# Editing a nanobody against a LysM domain-containing protein

The target was a LysM domain-containing protein from Pseudomonadota.

Target sequence: MVTKAQARPKTDFERWQDYINTSTQHPDRWNGYDCDIQAAVAEYNRYLMGNAGYLPLDWHVVKAMVWVETGADSEAWATRPMQIGNLGDPALNTLLRGEEGSDLIVPPAIRTRLNAGLARTVPAWNIRAGVGYLLTRMAKFDVRSVRDADDKVYEVAVKAGDSFDKIARAQGATLAEMRALNPNAATLKSGQVVKYRKAAMRKVITGWRPVTTQNIAALYNHGDAAYIRKLDYVLTLIPKIGTAACK

Starting nanobody, numbered sequentially along the chain: EVQVVESGGGLVQPGGSLRLSCAASGFTSSDYASLMGWYRQAPGNQHERVAIITYDGEAYYPDSVKGRFTISRDNAKNTGYLQMNSLKSEDTAVYYCATTLGRGGILQKLYWGQGTQVTVSS

Computed backbone of the complex, before any changes:
Amino acid sequence: MVTKAQARPKTDFERWQDYINTSTQHPDRWNGYDCDIQAAVAEYNRYLMGNAGYLPLDWHVVKAMVWVETGADSEAWATRPMQIGNLGDPALNTLLRGEEGSDLIVPPAIRTRLNAGLARTVPAWNIRAGVGYLLTRMAKFDVRSVRDADDKVYEVAVKAGDSFDKIARAQGATLAEMRALNPNAATLKSGQVVKYRKAAMRKVITGWRPVTTQNIAALYNHGDAAYIRKLDYVLTLIPKIGTAACK
Amino acid sequence: EVQVVESGGGLVQPGGSLRLSCAASGFTSSDYASLMGWYRQAPGNQHERVAIITYDGEAYYPDSVKGRFTISRDNAKNTGYLQMNSLKSEDTAVYYCATTLGRGGILQKLYWGQGTQVTVSS
Repeated sequence: MVTKAQARPKTDFERWQDYINTSTQHPDRWNGYDCDIQAAVAEYNRYLMGNAGYLPLDWHVVKAMVWVETGADSEAWATRPMQIGNLGDPALNTLLRGEEGSDLIVPPAIRTRLNAGLARTVPAWNIRAGVGYLLTRMAKFDVRSVRDADDKVYEVAVKAGDSFDKIARAQGATLAEMRALNPNAATLKSGQVVKYRKAAMRKVITGWRPVTTQNIAALYNHGDAAYIRKLDYVLTLIPKIGTAACK
Repeated sequence: EVQVVESGGGLVQPGGSLRLSCAASGFTSSDYASLMGWYRQAPGNQHERVAIITYDGEAYYPDSVKGRFTISRDNAKNTGYLQMNSLKSEDTAVYYCATTLGRGGILQKLYWGQGTQVTVSS
């Protein structure tokens, strides 16, 4: 009688890999969200292209996130493929309120329609919310003096008790513009004429963090120690297996 | 190891056309060119992005070239193209192709070519 060697037990990661590999053999499942992902990513890319340093998001990254976040056997697959909107998770509320810079990220067409019900129950809207939150986390923001479209230089007489700050608020300008236009006015005297341009302090996008598996894990998902390895693995499979044709 | 090589630049009269090519090579079997873009720099100016195209063919242009320039790509050859029509003297610049390595779809860094001169002059 020949004794067969027993295979060692698979690790949790190896069991997860087997699940992913099996899923790739079912195109209706593996590609089921491809068109929704591509549409959402294209909407954000078109909106954000004018921002300094923005590189279009690759929709394959979002596909990998969907598979790592949820997978087809999860109850959340049919509703929340990117897992945004779970109870106790503030990310969806941040997005819906336009907080933390998301008011500069989410296209107006999406923002006016998106709500908690859609994001939690309709996969295409969960994906739009997830992509919006990801890009909000990748962006860098600052408050800067931004000139109005009217680029004219105006003049105004200084009143008793005035300062550049008071004049800027009264005239719809900023302290930065007034200091730039009046560099020799260390002390303001009543009756003195000073220059201003119309401007406001506005939150702007100043740059972007690179979209890497490390940054996605740090900024989008905090709880899975294997998240980077899982993203890296799925990303190796996507070019080998093919994707859905859309449009 | 990734290499990016531009070609197709030259001298052309105003109103003329040129087609630039961008060949990306040196990828491993699991890598591909994800984004491909065209940038230009005239003397004394900063780089300007004039076109960028995603792996799935979505193209983006600034207003300065929209309607005159068309970016395209052949994914099987890892090659991108910039068709430049109705050229103007202000289009005179060194044109650079840039691509990102798509190791499983993740953007790493831009790989730049050496540039190809485009001169639009009477």

All structures and outcomes were computed rather than measured, with each effect judged by comparing predicted interfaces.

## Round 1: S34K/L107M

S34K/L107M made the binder inferior in predicted binding to the starting design, which remained the baseline. In the binder, S34 of CDR1 had hydrogen-bonded to target D58, and L107 of CDR3 had grazed target V211 and T212. The variant could not be placed reliably, so its contacts offered no explanation.

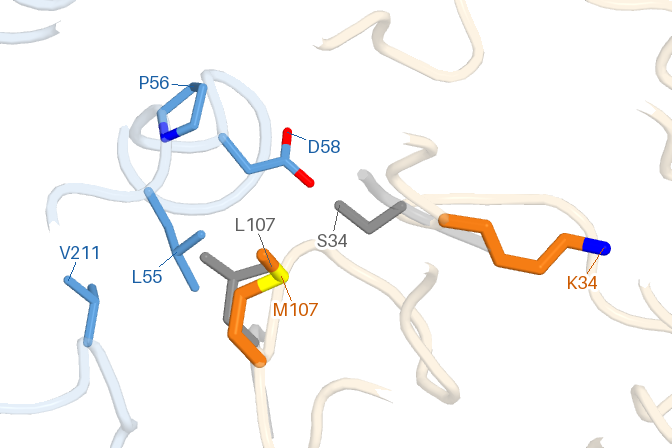
S34K/L107M beside target L55, P56, D58 and V211, with old side chains in gray, new ones in orange and target residues in blue. Only one of the repeated predictions is pictured each time, with dashes for its possible hydrogen bonds; the discussion ignores those that don't recur across predictions.

## Round 2: Y55R/D56G

Binding was modelled for Y55R/D56G, which hurt it. These CDR2 residues had rested against the target, Y55 on its H60 and D56 on its W59. Losing an aromatic ring or loosening the loop with glycine may have been costly, but no dependable pose emerged, and the pair was dropped.

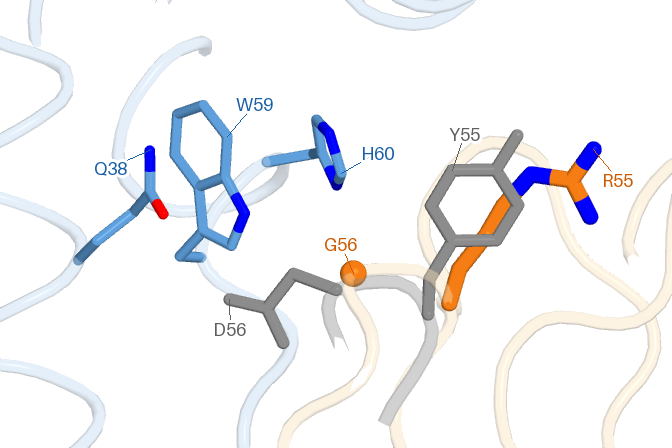
Y55R/D56G with target Q38, W59 and H60.

## Round 3: L110Q

When L110Q was made, predicted binding went up. The CDR3 leucine had made no lasting contact, whereas glutamine lightly touched target L55; elsewhere, binder D56 stopped packing against target W59. So small a contact hardly explained the gain, although a polar side chain may have suited the edge of the interface. L110Q was carried forward.

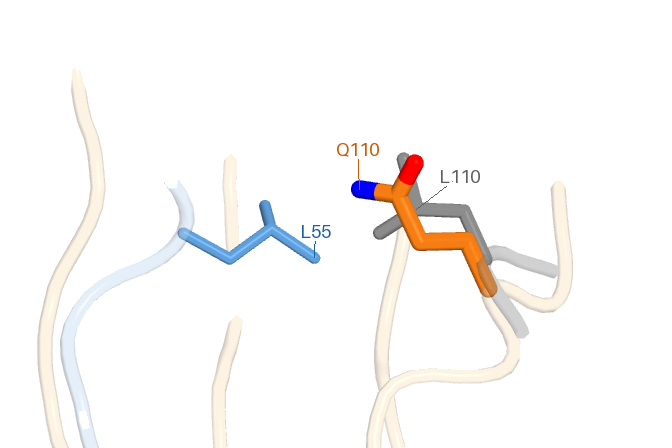
L110Q beside target L55.

## Round 4: G104R/Q108V

Carrying G104R/Q108V, the modelled complex appeared less stable than the baseline. Binder G104 had just reached target L235, while binder Q108 had no regular partner. Arginine may have been too large for the glycine's place, but the variant's position was uncertain and the edits were not separated. Neither was kept.

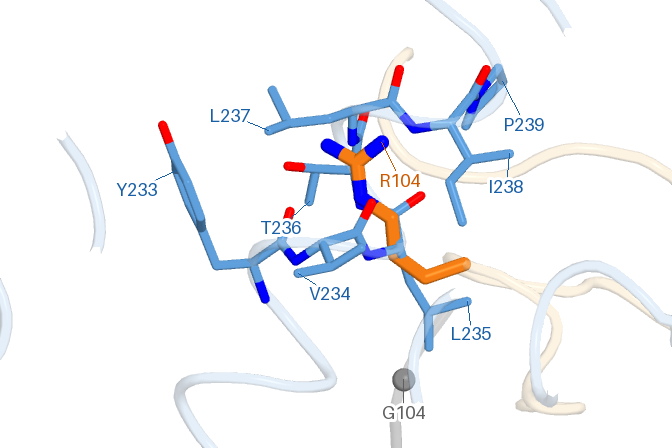
G104R laid onto the earlier design's pose, near target L235, T236 and P239.

## Round 5: G102L/I106L

In predicted binding, G102L/I106L made the binder far superior to the baseline. Neither CDR3 position had engaged the target consistently. The new L102 lightly met target D58, H60 and V61, while binder L106 still had no steady partner. Leucine at 102 plausibly added nonpolar surface and restricted a flexible loop, although an indirect effect of I106L could not be excluded. Both edits entered the baseline.

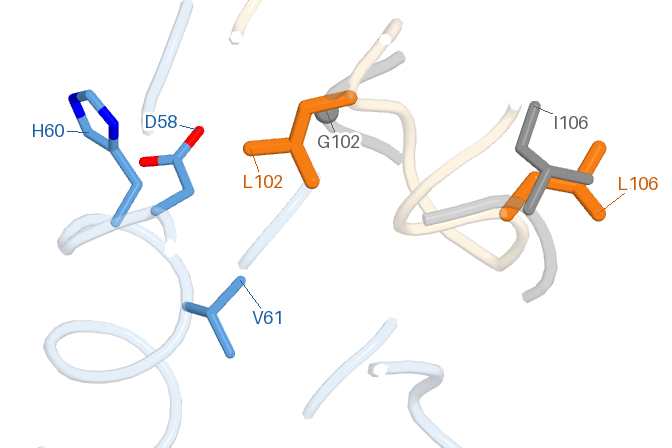
G102L/I106L with target D58, H60 and V61.

## Round 6: L35I/L107I

Binding was computed for L35I/L107I, which weakened it. Binder I35 lay against target L55 and P56, as leucine had. Binder I107 kept target V211 and T212, but gave up target T213 and L235 while gaining V61. Isoleucine branches nearer the backbone and may have fitted this patch less well despite similar hydrophobicity. Both leucines stayed.

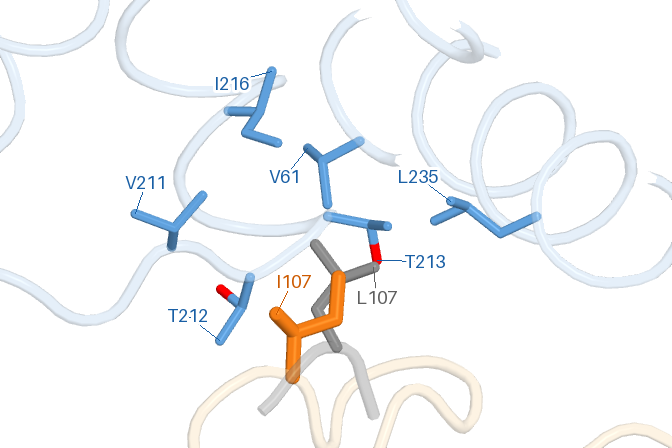
L107I among target V61, V211, T212, T213 and L235.

## Round 7: Y60R/G104S

With Y60R/G104S, predicted binding fell sharply. Binder Y60, in CDR2, had lain across target N45, R46, M49 and P56, and binder G104 had skimmed target D232, L235 and T236. No trustworthy pose was obtained. Arginine would have removed the aromatic face and put positive charge near target R46, though the serine may also have contributed. The baseline stood.

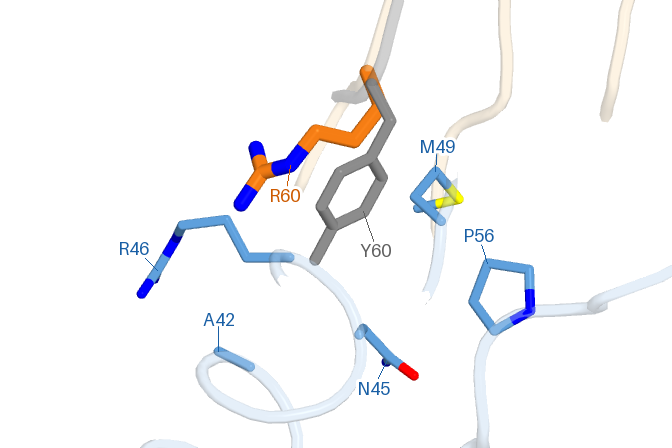
Y60R with target A42, N45, R46, M49 and P56.

## Round 8: S34D/Y60R

The predicted complex carrying S34D/Y60R appeared far less stable than the baseline. Again the binder found no well-defined position. Besides the probable loss of tyrosine packing, the serine that hydrogen-bonded to target D58 became a carboxylate likely to repel it. Both edits were discarded.

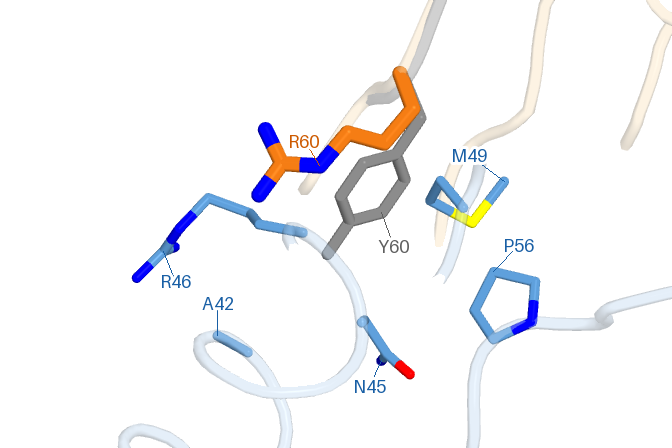
Y60R laid onto the earlier design's pose, beside target N45, R46, M49 and P56.

## Round 9: S30F/L102Y

S30F/L102Y left the binder far inferior to the baseline in expected binding. Binder S30 had brushed target P239 and K240, and phenylalanine settled against K240. Binder Y102 pressed more closely on target D58 and V61 than leucine had, but no longer reached target H60. Binder Q108 gained a hydrogen bond to the target V211 backbone, while binder Y32 lost its bond to target H60. The larger rings may have displaced their neighbours, and neither was retained.

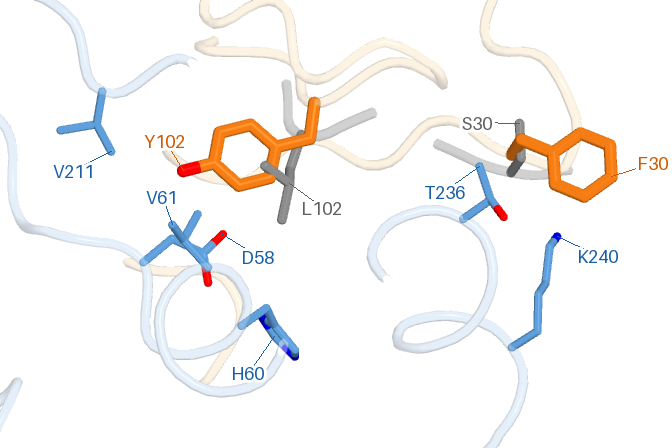
S30F/L102Y with target D58, H60, V61 and K240.

## Round 10: E58L/L102I

Binding was predicted for E58L/L102I, which reduced it. Binder E58 had formed a salt bridge with target R46, whereas leucine only grazed target A42. Binder I102 kept faint contact with target D58 and V61 but lost H60. Either the missing charge pair or the altered branching could have accounted for the decline, and the baseline was unchanged.

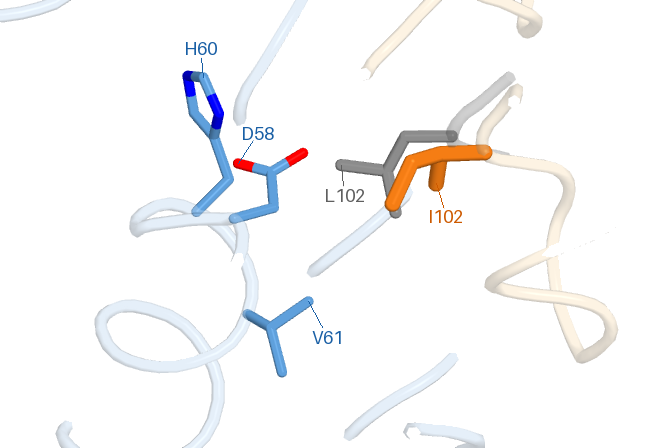
L102I beside target D58, H60 and V61.

## Round 11: S34R/G105N

When S34R/G105N was introduced, computed binding dropped steeply. Binder R34 formed a salt bridge with target D58 in place of serine's hydrogen bond, but binder Y32 lost its hydrogen bonds to target D58 and H60. The backbone bond from binder G105 to target D232 also gave way to glancing contacts with target T212, T213 and D232. The new charge pair apparently could not offset these losses, and the variant was set aside.

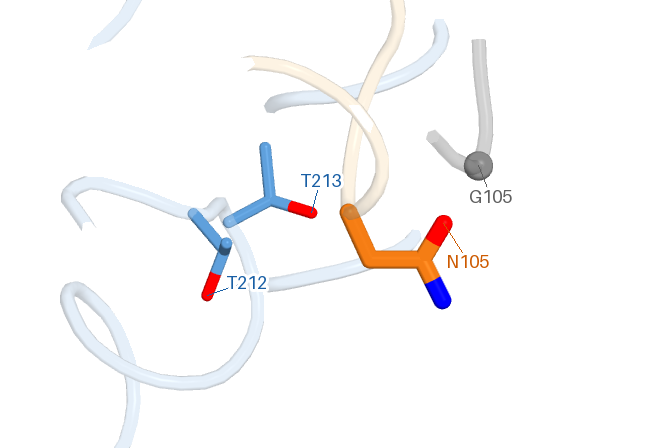
G105N near target T212 and T213, with the old binder laid onto the new pose.

## Round 12: Y60H/L107W

With Y60H/L107W, the modelled complex looked much less stable than the baseline. Histidine at binder position 60 held target R46 and M49 but lost N45 and P56. Binder W107 merely skimmed target T212, where leucine had nestled against V211, T212, T213 and L235. Histidine seemed to cover too little of its patch and tryptophan to be too bulky for its own. Neither was adopted.

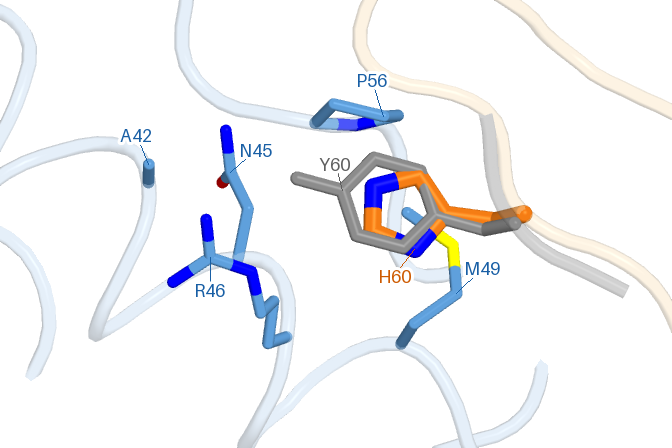
Y60H with target N45, R46, M49 and P56.

## Round 13: S30D/G105A

S30D/G105A made the binder superior to the baseline in predicted binding. Binder D30 turned a marginal contact with target K240 into a salt bridge. Binder A105 lost glycine's backbone bond to target D232, lightly touching it and target T212 and T213 instead. Binder Q108 gained packing on target L55 and a hydrogen bond to the target V211 backbone, while binder Y32 lost its bond to target D58. Charge complementarity was a plausible source of the gain, though neither edit was tested alone. Both were carried forward.

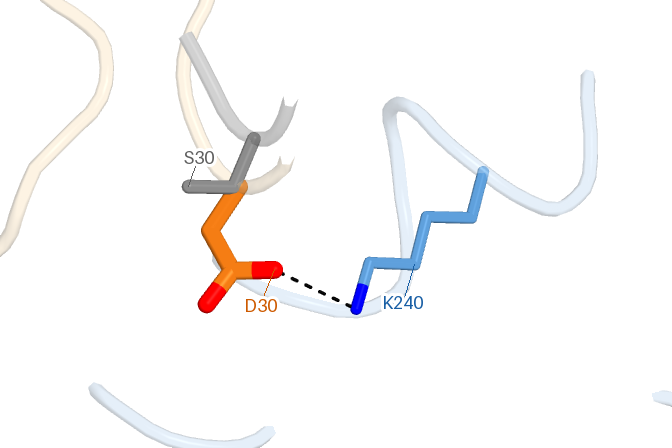
S30D beside target K240.

## Round 14: S29T/G104R

Binding was modelled for S29T/G104R, which hurt it badly. Binder T29 lost serine's slight contact with target K240. Binder G104 had made a backbone-to-backbone hydrogen bond with target T213, whereas arginine only brushed target T213 and D232. Together with rounds 4 and 7, this suggested that the loop approached the target best without a side chain here. The baseline was kept.

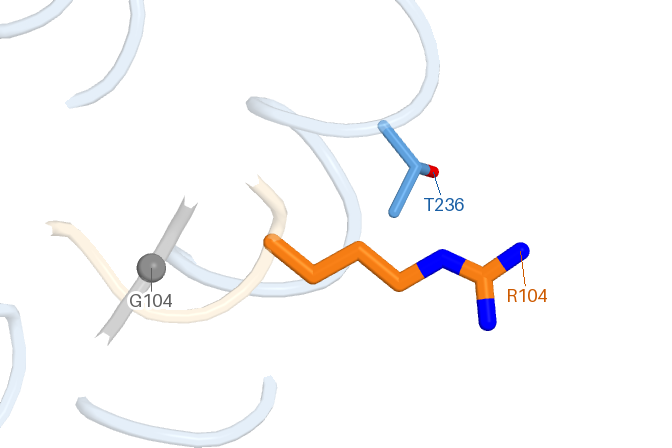
G104R near target T236, with the old binder laid onto the new pose.

## Round 15: I52W/Y60T

Once I52W/Y60T was made, predicted binding went far down. Binder I52 and Y60 had both leaned on target P56, with the tyrosine also covering target N45, R46 and M49. The variant's placement was unresolved, but tryptophan may have crowded the proline while threonine left the patch uncovered. The pair was rejected.

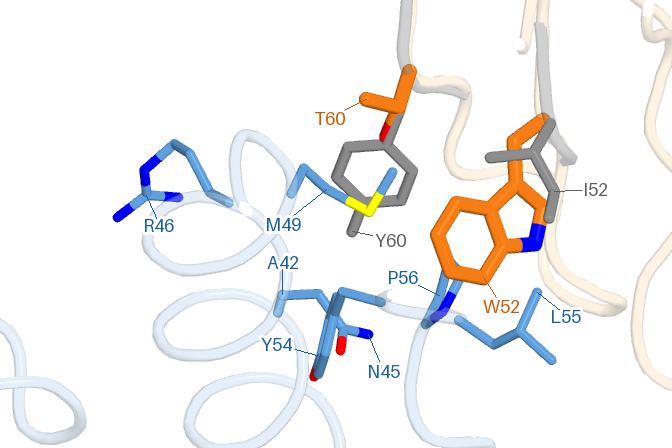
I52W/Y60T laid onto the earlier design's pose, with target N45, R46, M49 and P56.

## The design carrying S30D/G102L/G105A/I106L/L110Q

The best design overall came from round 13. Its predicted binding was far better than that of the start, and its interface was modelled with confidence.

Final sequence: EVQVVESGGGLVQPGGSLRLSCAASGFTSDDYASLMGWYRQAPGNQHERVAIITYDGEAYYPDSVKGRFTISRDNAKNTGYLQMNSLKSEDTAVYYCATTLLRGALLQKQYWGQGTQVTVSS

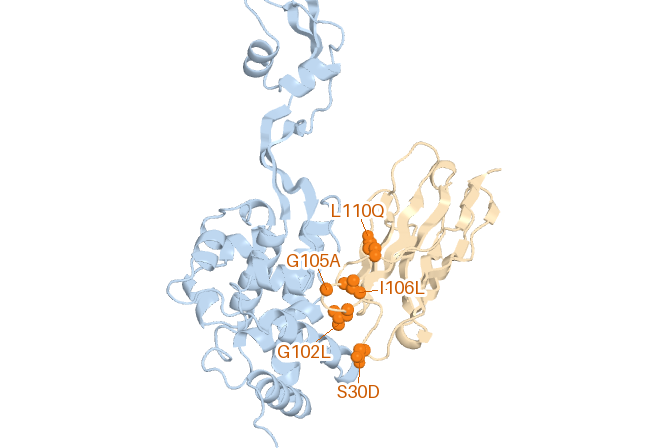
The whole final complex, with the target in pale blue, the binder in pale orange and side chains that differ from the start as orange spheres.

## What the predictions favored

The predictions favored nonpolar packing around target P56. Binder Y60 spread its aromatic ring across target N45, R46, M49 and P56, supported by the aliphatic binder residues L35 and I52. In CDR3, leucine was preferred at 102, finally against target H60, L235 and P239, and at 107, against target V61, V211 and T212.

Polar contacts surrounded this packing. The favored binder offered an acidic D30 to target K240, a small hydroxyl at S34 to target D58, and hydrogen bonds from Y32 to target H60 and from D56 to target W59. Binder R49, G104 and Q108 bonded to the target backbone at Y54, T213 and V211, respectively. Glutamine at 110, resting on target L55, was the only edit shown to help on its own.

Disfavored variants replaced binder Y60 or G104, put either charge at 34, removed the acid at 58, or exchanged the leucines at 102 and 107 for isoleucine or a large aromatic. Because these edits came in pairs, each warning remained an inference. Overall, the predictions favored side chains that fitted the existing interface, and a new salt bridge or closer packing did not suffice when other contacts suffered too much.